# A nanobody against a Planctomycetota transcriptional repressor

A loop cysteine was the most distinctive residue of this site on a transcriptional repressor from Planctomycetota. It lay near other cysteines, beside a helical face rich in small and nonpolar side chains. No experimental measurements were involved: all structures and binding effects were computational predictions.

Target sequence: MREPPSANLRQRLRDVGLRATPARIAVARSLMMATGPLTHLEIAASLVATDVDKSTVFRVLQDLISAGLARRLDVGDHTWRYERASSIPTGPSGHAHPHLLCVDCGSVTCLADAKVELKVPRAVGDIEEVILKGHCQPCREANR

Starting nanobody: EVQLVESGGGLVQAGGSLRLSCVASGIDVFNNILAWYRQPPGNERDWVATIYRRLIVYADSVKGRFTVSRDNAKNTLYLQMNSLEPEDTATYYCWDFLNNIWGQGTLVTVSS

Structure prediction before any mutation:
Amino acid sequence: MREPPSANLRQRLRDVGLRATPARIAVARSLMMATGPLTHLEIAASLVATDVDKSTVFRVLQDLISAGLARRLDVGDHTWRYERASSIPTGPSGHAHPHLLCVDCGSVTCLADAKVELKVPRAVGDIEEVILKGHCQPCREANR
Amino acid sequence: EVQLVESGGGLVQAGGSLRLSCVASGIDVFNNILAWYRQPPGNERDWVATIYRRLIVYADSVKGRFTVSRDNAKNTLYLQMNSLEPEDTATYYCWDFLNNIWGQGTLVTVSS
């Protein structure tokens, strides 16, 4: 099953004290179906058919973050991205999962299944995010 | 000032193909959310497809038959329509999500 039933999303919303409005369900589903963190505009673009406007998407995202169902990610390009609140079990390096930012189109891909090894001196501090910057395959092919 | 101008509509027989164009000014077609809508005669506008950067989403009724693409150098959005059916008869519009700007529309008539 690639898509969770709406009943499961409704119950998760109610469990955290949120009414399960159609807009909240739509935004939460968009985050669950995504292959990586999405910008506010990417979420809004995916929901054009549902007539959920961008201000509603923003309010819903704030509600989901406050309720612990989503988190906000800064990938260093001055644009916030949002993903469902989930964690990859911490390994020896102690960070969640790496992301690839395409510097051409701005897409961000979750690399949870990729093998990334980091050896970081303890004096550096705690690593919370690993952001890799490069060119996604479609942009590499378009730029050739 | 954002302006969208559609073209490429016309009369085509069922099973045929057409390519619609939407030339944009005042916005960049890659970095803005653009959509195709259609309005069948006597009916309300129906969503057809949305494009934003690498994201493309289609209505179920057109999946596999219609393809959205763009030419960034010409700042133009395209809708390739294949395997046209009489039910595809409509005025087709492109739409800018953030500015809520519509083009004037281009009429597509599919005869049986």
């Amino acid at each position: 099953m690639r898509e969770p039933p709406s009943a499961n999303l409704r119950q998760r919303l109610r469990d955290v004290g949120l009414r399960a409005t159609p807009a909240r369900i739509a935004v939460a589903r968009s985050l669950m179906m995504a292959t990586g963190p999405l910008t506010h505009l990417e979420i809004a673009a995916s929901l054009v058919a549902t007539d959920v406007d961008k201000s509603t998407v923003f309010r819903v995202l704030q509600d989901l973050i406050s309720a612990g169902l989503a988190r906000r990610l800064d990938v260093g390009d001055h644009t916030w991205r949002y993903e469902r609140a989930s964690s990859i079990p911490t390994g020896p390096s102690g960070h969640a999962h790496p992301h690839l930012l395409c510097v051409d189109c701005g897409s961000v891909t979750c690399l949870a299944d990729a093998k990334v090894e980091l050896k970081v001196p303890r004096a550096v501090g705690d690593i919370e995010e690993v952001i890799l910057k490069g060119h996604c395959q479609p942009c590499r092919e378009a730029n050739r | 000032e954002v302006q969208l101008v559609e073209s490429g509509g016309g009369l085509v027989q069922a099973g045929g193909s057409l390519r619609l164009s939407c030339v944009a000014s005042g916005i960049d077609v890659f970095n803005n959310i653009l959509a195709w809508y259609r309005q069948p005669p006597g009916n309300e506008r129906d969503w057809v497809a949305t494009i934003y950067r690498r994201l493309i989403v289609y209505a179920d009724s057109v999946k596999g038959r219609f393809t959205v693409s763009r030419d960034n150098a010409k700042n133009t959005l395209y809708l390739q329509m294949n395997s046209l059916e009489p039910e595809d008869t409509a005025t087709y519009y492109c739409w800018d999500f953030l500015n809520n700007i519509w083009g004037q529309g281009t009429l597509v008539t599919v005869s049986s």

Residues were numbered sequentially along each chain, without an antibody numbering scheme. All mutations were in the nanobody, and each variant was built on and compared with the best design so far.

In the starting model, the loop cysteine, target C105, met nanobody F30, R53 and R54. Nanobody I33, T50, Y52 and L55 covered the target helix around A45, while framework residues Y37 and W47 reached target V48 and A49. CDR3 placed F97 and L98 against target K54.

## CDR2 at the target helix

The first variant combined Y52H and R53A and gave a large predicted loss. Nanobody Y52 had packed against target L41, E42 and A45, and R53 had hydrogen-bonded to the backbone of target C105. The variant could not be placed with confidence. A smaller, more polar ring and the removal of a hydrogen-bond donor were both plausible causes, but their effects could not be separated.

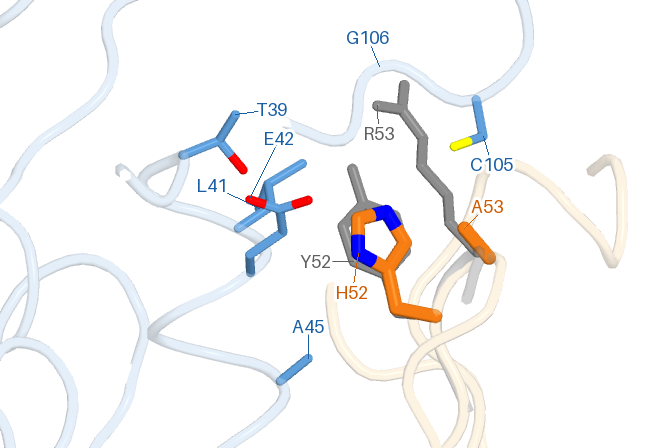
Y52H and R53A laid onto the earlier pose near target L41, E42, A45 and C105, with old side chains gray, new ones orange and target residues blue. Here and below, any dashes link polar atoms that lie close in one sampled model; only those that persist from model to model count as bonds in the text.

Y52M alone also brought a large predicted loss, again without a reliable pose. Methionine is hydrophobic but flexible and lacks a flat face, which suggested that nonpolar character alone could not replace the tyrosine ring over target L41, E42 and A45.

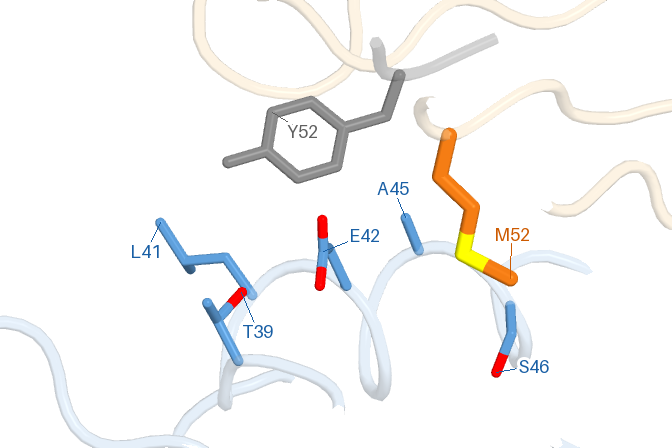
Y52M near target T39, L41, E42, A45 and S46.

## The surroundings of target V48 and C105

W95M, in CDR3, left predicted binding essentially unchanged and was not kept. The tryptophan had only grazed target V48, and methionine made no stable contact. Nanobody I33 lost its packing on target L41, and F97 its packing on target A44 and D53, evidently at little overall cost.

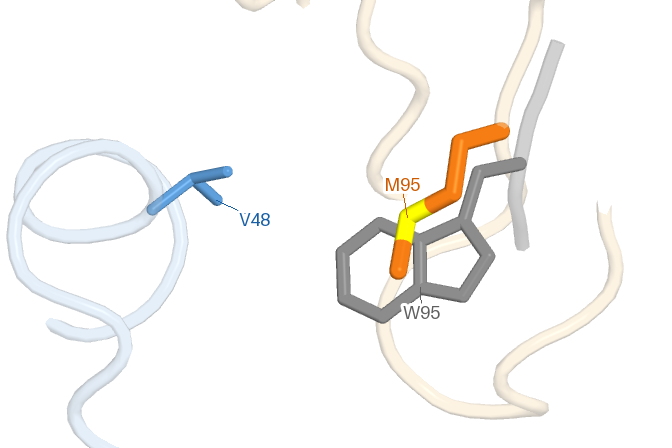
W95M beside target V48.

A large predicted loss followed F30L in CDR1. The phenylalanine had rested on target C105, whereas leucine found no lasting contact, and nanobody F97 also lost touch with target D53. Aromatic rings pack well against polarizable sulfur, an interaction that leucine probably could not reproduce.

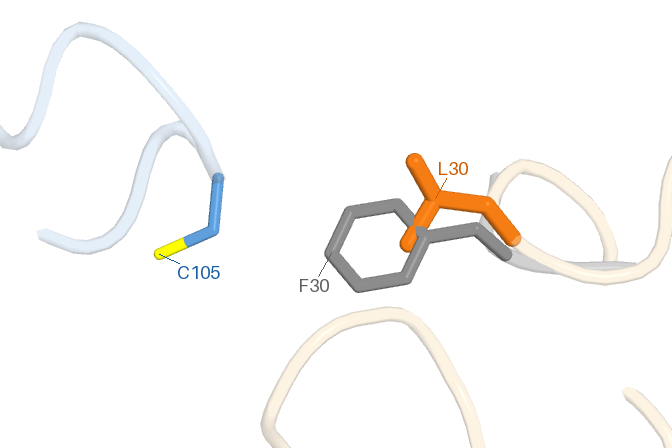
F30L beside target C105.

R53K produced a predicted gain and became the best design so far. Lysine preserved both the positive charge of this CDR2 residue and its hydrogen bond to the backbone of target C105. Its slimmer tip may have fitted the loop more easily, but the unchanged contacts did not explain the gain.

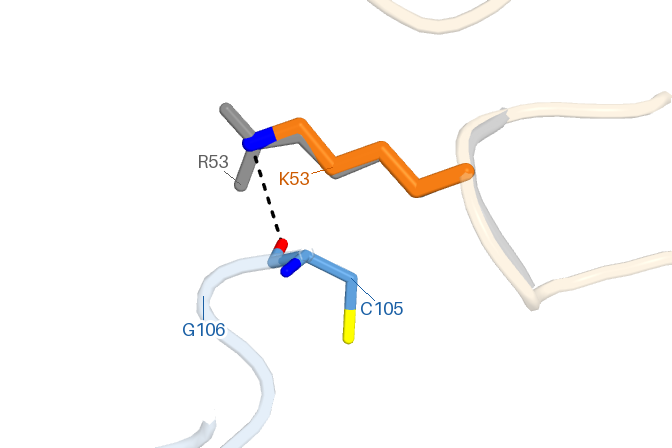
R53K near target C105 and G106.

With A35M, the predicted loss was large. This CDR1 alanine had sat just within reach of target V48, and the methionine variant had no dependable pose. The longer side chain may have crowded a space with room only for a small residue.

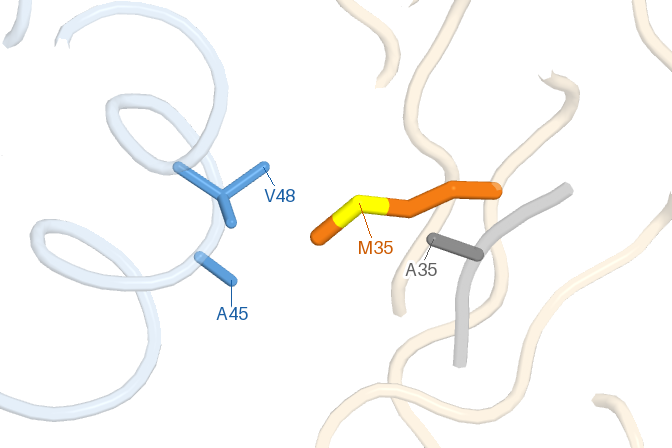
A35M near target A45 and V48.

## CDR2 and CDR3 along the helical face

Together, K53N and L55V caused a large predicted loss. The pose shifted, and N53 packed and hydrogen-bonded against target E42 in place of the lysine's bond to C105. Where L55 had covered target A45 and S46, valine met E42 and S46. Nanobody R54 exchanged target C105 for S107 and V57 settled on target S46, while T50 lost target V48 and F97 lost target A44. The shorter side chains apparently favored a poorer placement, though neither could be blamed individually.

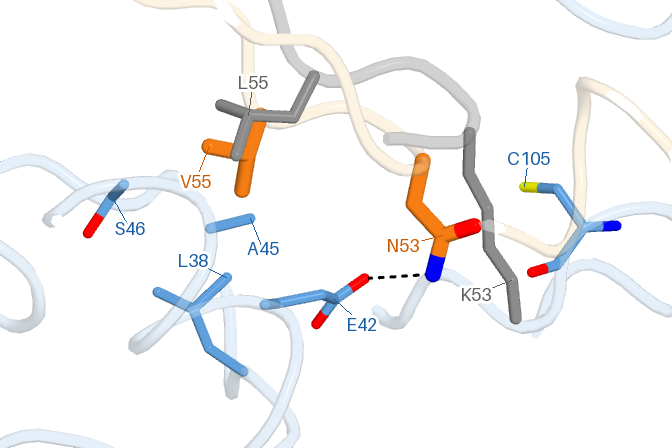
K53N and L55V among target L38, E42, A45, S46 and C105.

Pairing V57K with F97Y yielded a predicted gain, and both were carried forward. In CDR2, V57 had scarcely reached target S46, whereas lysine packed against it and hydrogen-bonded to its backbone. In CDR3, tyrosine retained the ring's packing on target A44, V48 and K54, gave up D53, and added a hydrogen bond to the K54 backbone. Nanobody Y37 lost target V48 and T50 lost target A45. The new backbone bonds probably outweighed these losses, but the gain belonged to the pair.

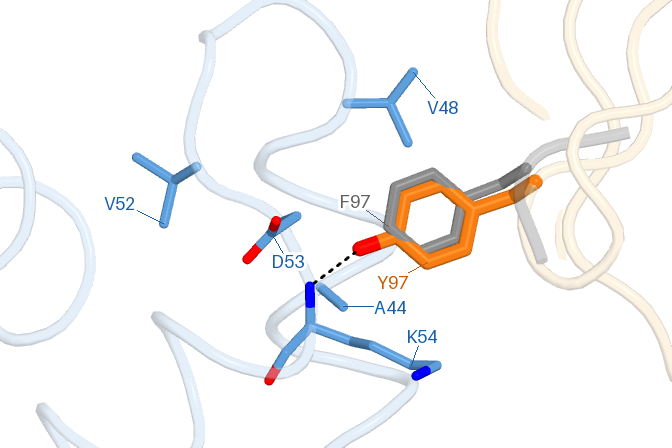
F97Y among target A44, V48, V52, D53 and K54.

L55Y made no appreciable predicted difference, so leucine stayed. Tyrosine covered the same target residues, A45 and S46, and nanobody I33 gained contact with target A44. However, nanobody K57 lost its packing and hydrogen bond at target S46, suggesting that the larger ring merely traded one interaction for another.

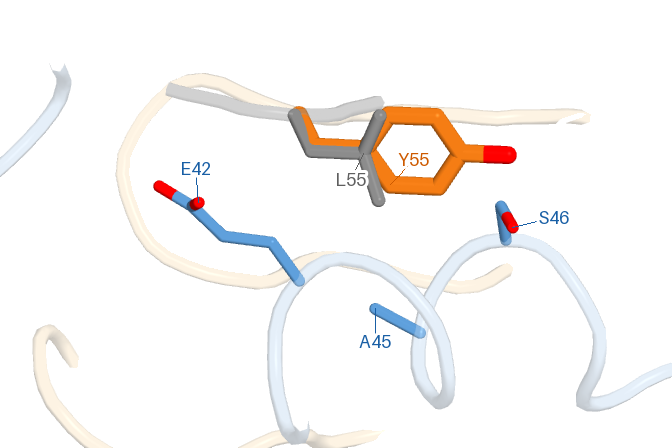
L55Y near target E42, A45 and S46.

The prediction was also about level for L98V, which was not adopted. This CDR3 leucine had packed on target K54, which the shorter valine only brushed. That contact therefore seemed to contribute little.

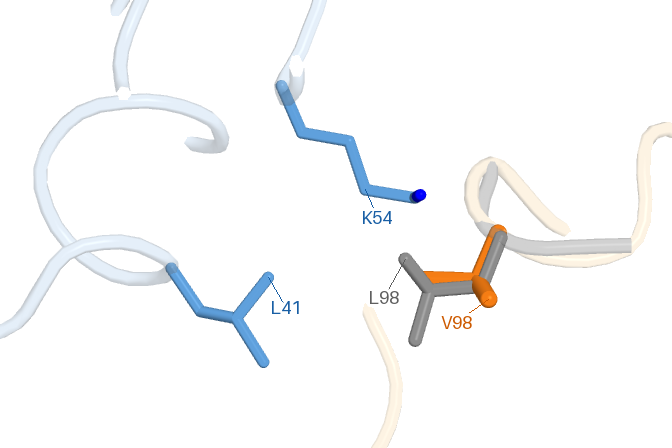
L98V near target L41 and K54.

Y52R resulted in a large predicted loss. Arginine might in principle have paired with target E42, but no credible pose emerged. As with methionine, a flexible chain seemed a poor substitute for the ring, and here it also brought a charge to the nonpolar surface of target L41 and A45.

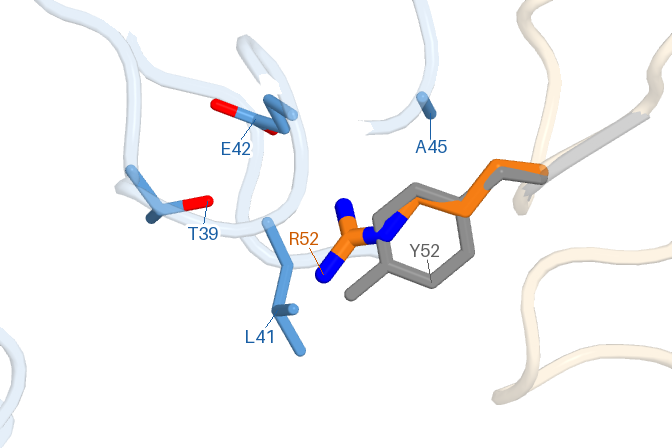
Y52R laid onto the earlier pose near target T39, L41, E42 and A45.

## The helix and the cysteine cluster

The variant carrying I33W and R54L showed a large predicted loss. In CDR1, I33 had packed on target A45, and in CDR2, R54 had lain across target C105, P138 and C139. The pose became uncertain. Tryptophan may have been too bulky against the helix, although the effect of leucine was not isolated.

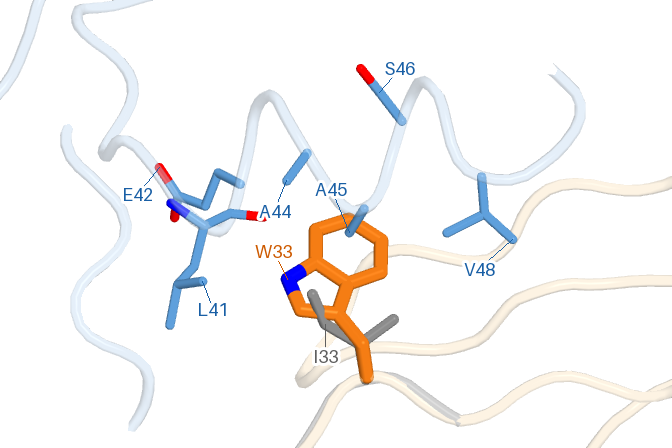
I33W laid onto the earlier pose near target L41, E42, A44, A45, S46 and V48.

A35G with R54N was neutral in the predictions and was set aside. Glycine gave up the alanine's marginal contact with target V48, and asparagine kept target P138 while losing C105 and C139. Unless the mutations offset each other, neither the alanine's methyl group nor the arginine's charge was essential.

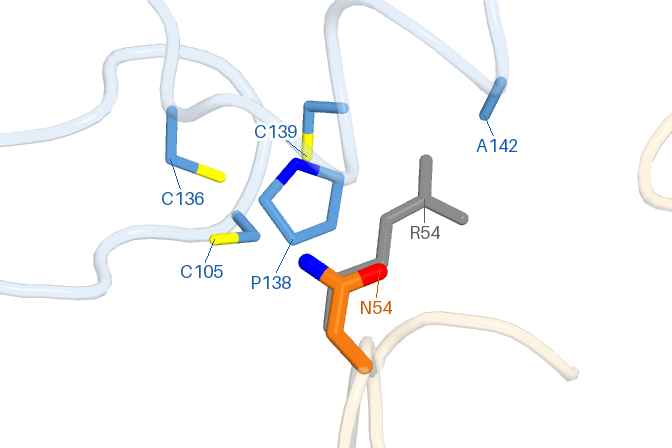
R54N near target C105, C136, P138, C139 and A142.

For Y52L, the result was a predicted loss, milder than with the earlier replacements at this position. Leucine still packed on target L41, E42 and A45. Nanobody I33 gained target A44 and T50 regained target A45, but L55 lost both A45 and S46 of the target. A compact nonpolar side chain thus seemed able to hold the site, while the ring better supported the surrounding CDR2 packing.

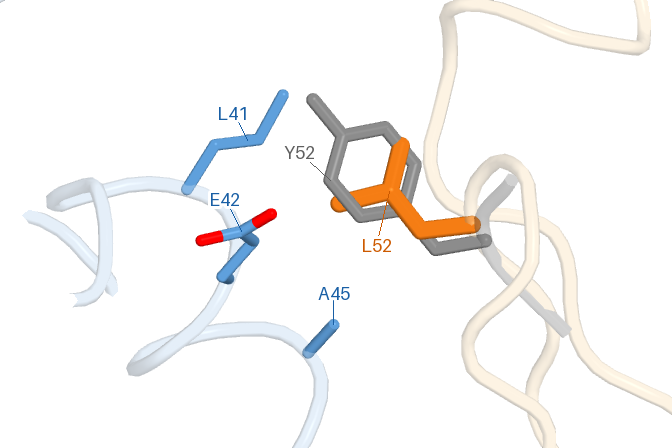
Y52L against target L41, E42 and A45.

Y97H led to a large predicted loss. Tyrosine had packed on target A44, V48 and K54 and bonded to the K54 backbone, whereas histidine only skimmed V48 and K54. Nanobody L98 also lost target K54, although T50 recovered target A45. Since phenylalanine had filled this site without a hydrogen bond, histidine was probably too small and polar for it.

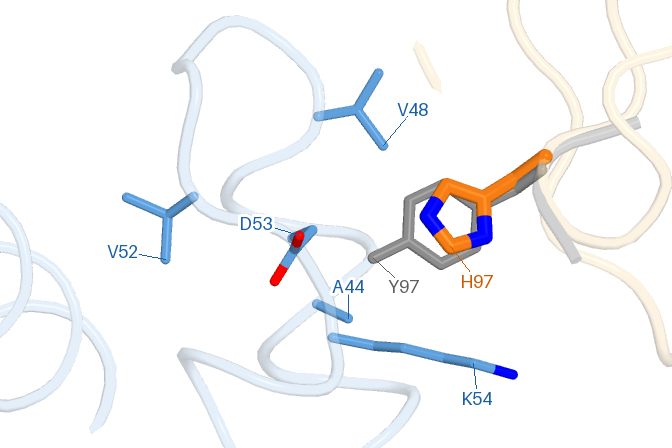
Y97H among target A44, V48, V52, D53 and K54.

R54H gave a predicted gain and entered the best design so far. Histidine packed on the same target residues as arginine: C105, P138 and C139. A compact ring may have suited the proline and sulfur atoms better than a long, flexible chain, while covering more of them than asparagine had. The contacts alone did not establish the reason.

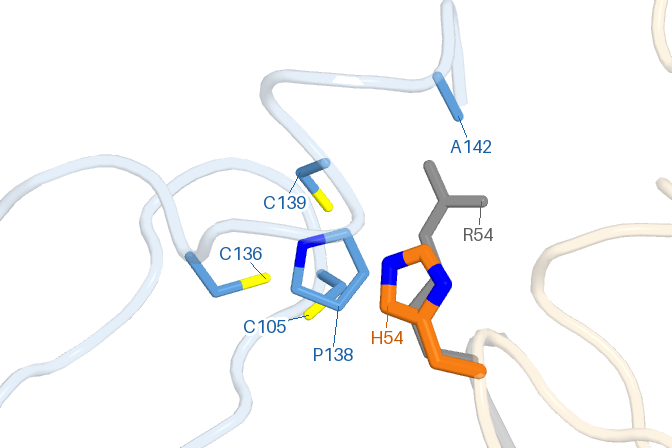
R54H near target C105, C136, P138, C139 and A142.

L55Y, now tested with H54 present, produced no clear predicted change and was not retained. Tyrosine again took over the leucine's packing on target A45 and S46, and nanobody K57 again lost its contacts with target S46. Nanobody Y97 also lost target V48. The position appeared to accept a ring without benefiting from it.

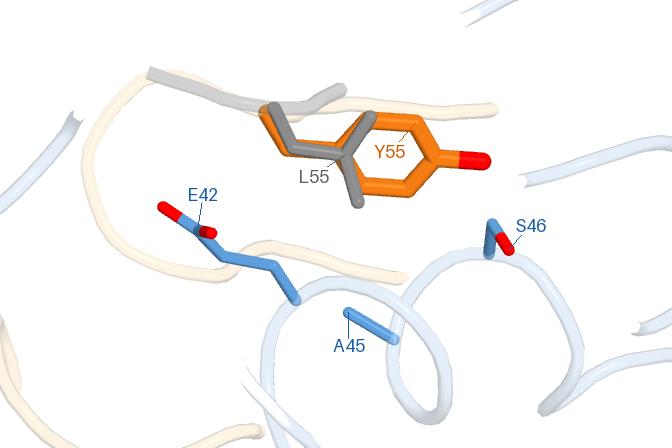
L55Y, in the design carrying H54, near target E42, A45 and S46.

F30G incurred a predicted loss. Removing the side chain abolished its packing on target C105, consistent with a useful role for the phenylalanine. Leucine had lost the same contact at greater cost, though in an earlier design, and the contacts did not account for that difference.

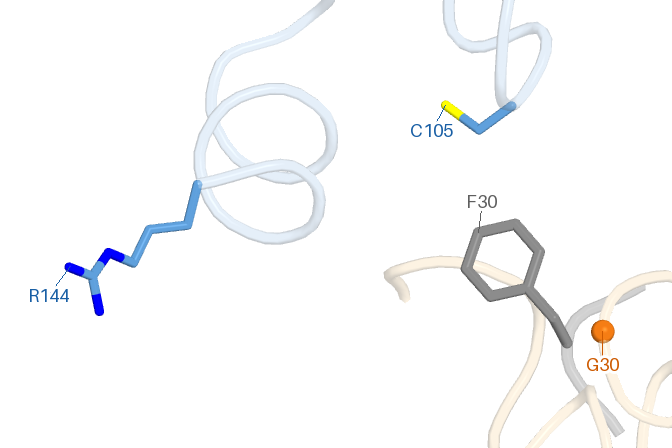
F30G near target C105 and R144.

## The resulting interface

The best design overall carried R53K, R54H, V57K and F97Y. It showed a large predicted gain over the starting nanobody, and its interface was modelled with confidence.

Final nanobody: EVQLVESGGGLVQAGGSLRLSCVASGIDVFNNILAWYRQPPGNERDWVATIYKHLIKYADSVKGRFTVSRDNAKNTLYLQMNSLEPEDTATYYCWDYLNNIWGQGTLVTVSS

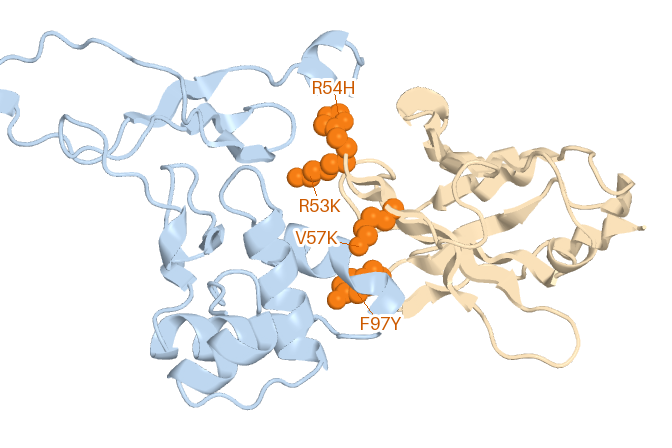
The final complex, with the target pale blue, the nanobody pale orange and the side chains that differ from the start as orange spheres.

On the helical face, the predictions favored broad aromatic rings: nanobody Y52 over target L41, E42 and A45, and Y97 over target A44, V48 and K54. Nanobody I33, Y37, W47, T50 and L55 supplied the surrounding packing. Hydrogen bonds from nanobody Y97 to the target K54 backbone and from K57 to the target S46 backbone were favored when introduced together. At the cysteine cluster, the predictions preferred nanobody F30 against target C105, K53 bonding to that residue's backbone, and H54 across target C105, P138 and C139.

The predictions argued against replacing nanobody F30 with leucine or glycine, Y52 with a nonaromatic chain, Y97 with histidine, or A35 with a long side chain. Shortening positions 53 and 55 together was also disfavored, as was combining a bulky residue at 33 with leucine at 54. Methionine at 95, valine at 98 and tyrosine at 55 were tolerated but offered no predicted gain.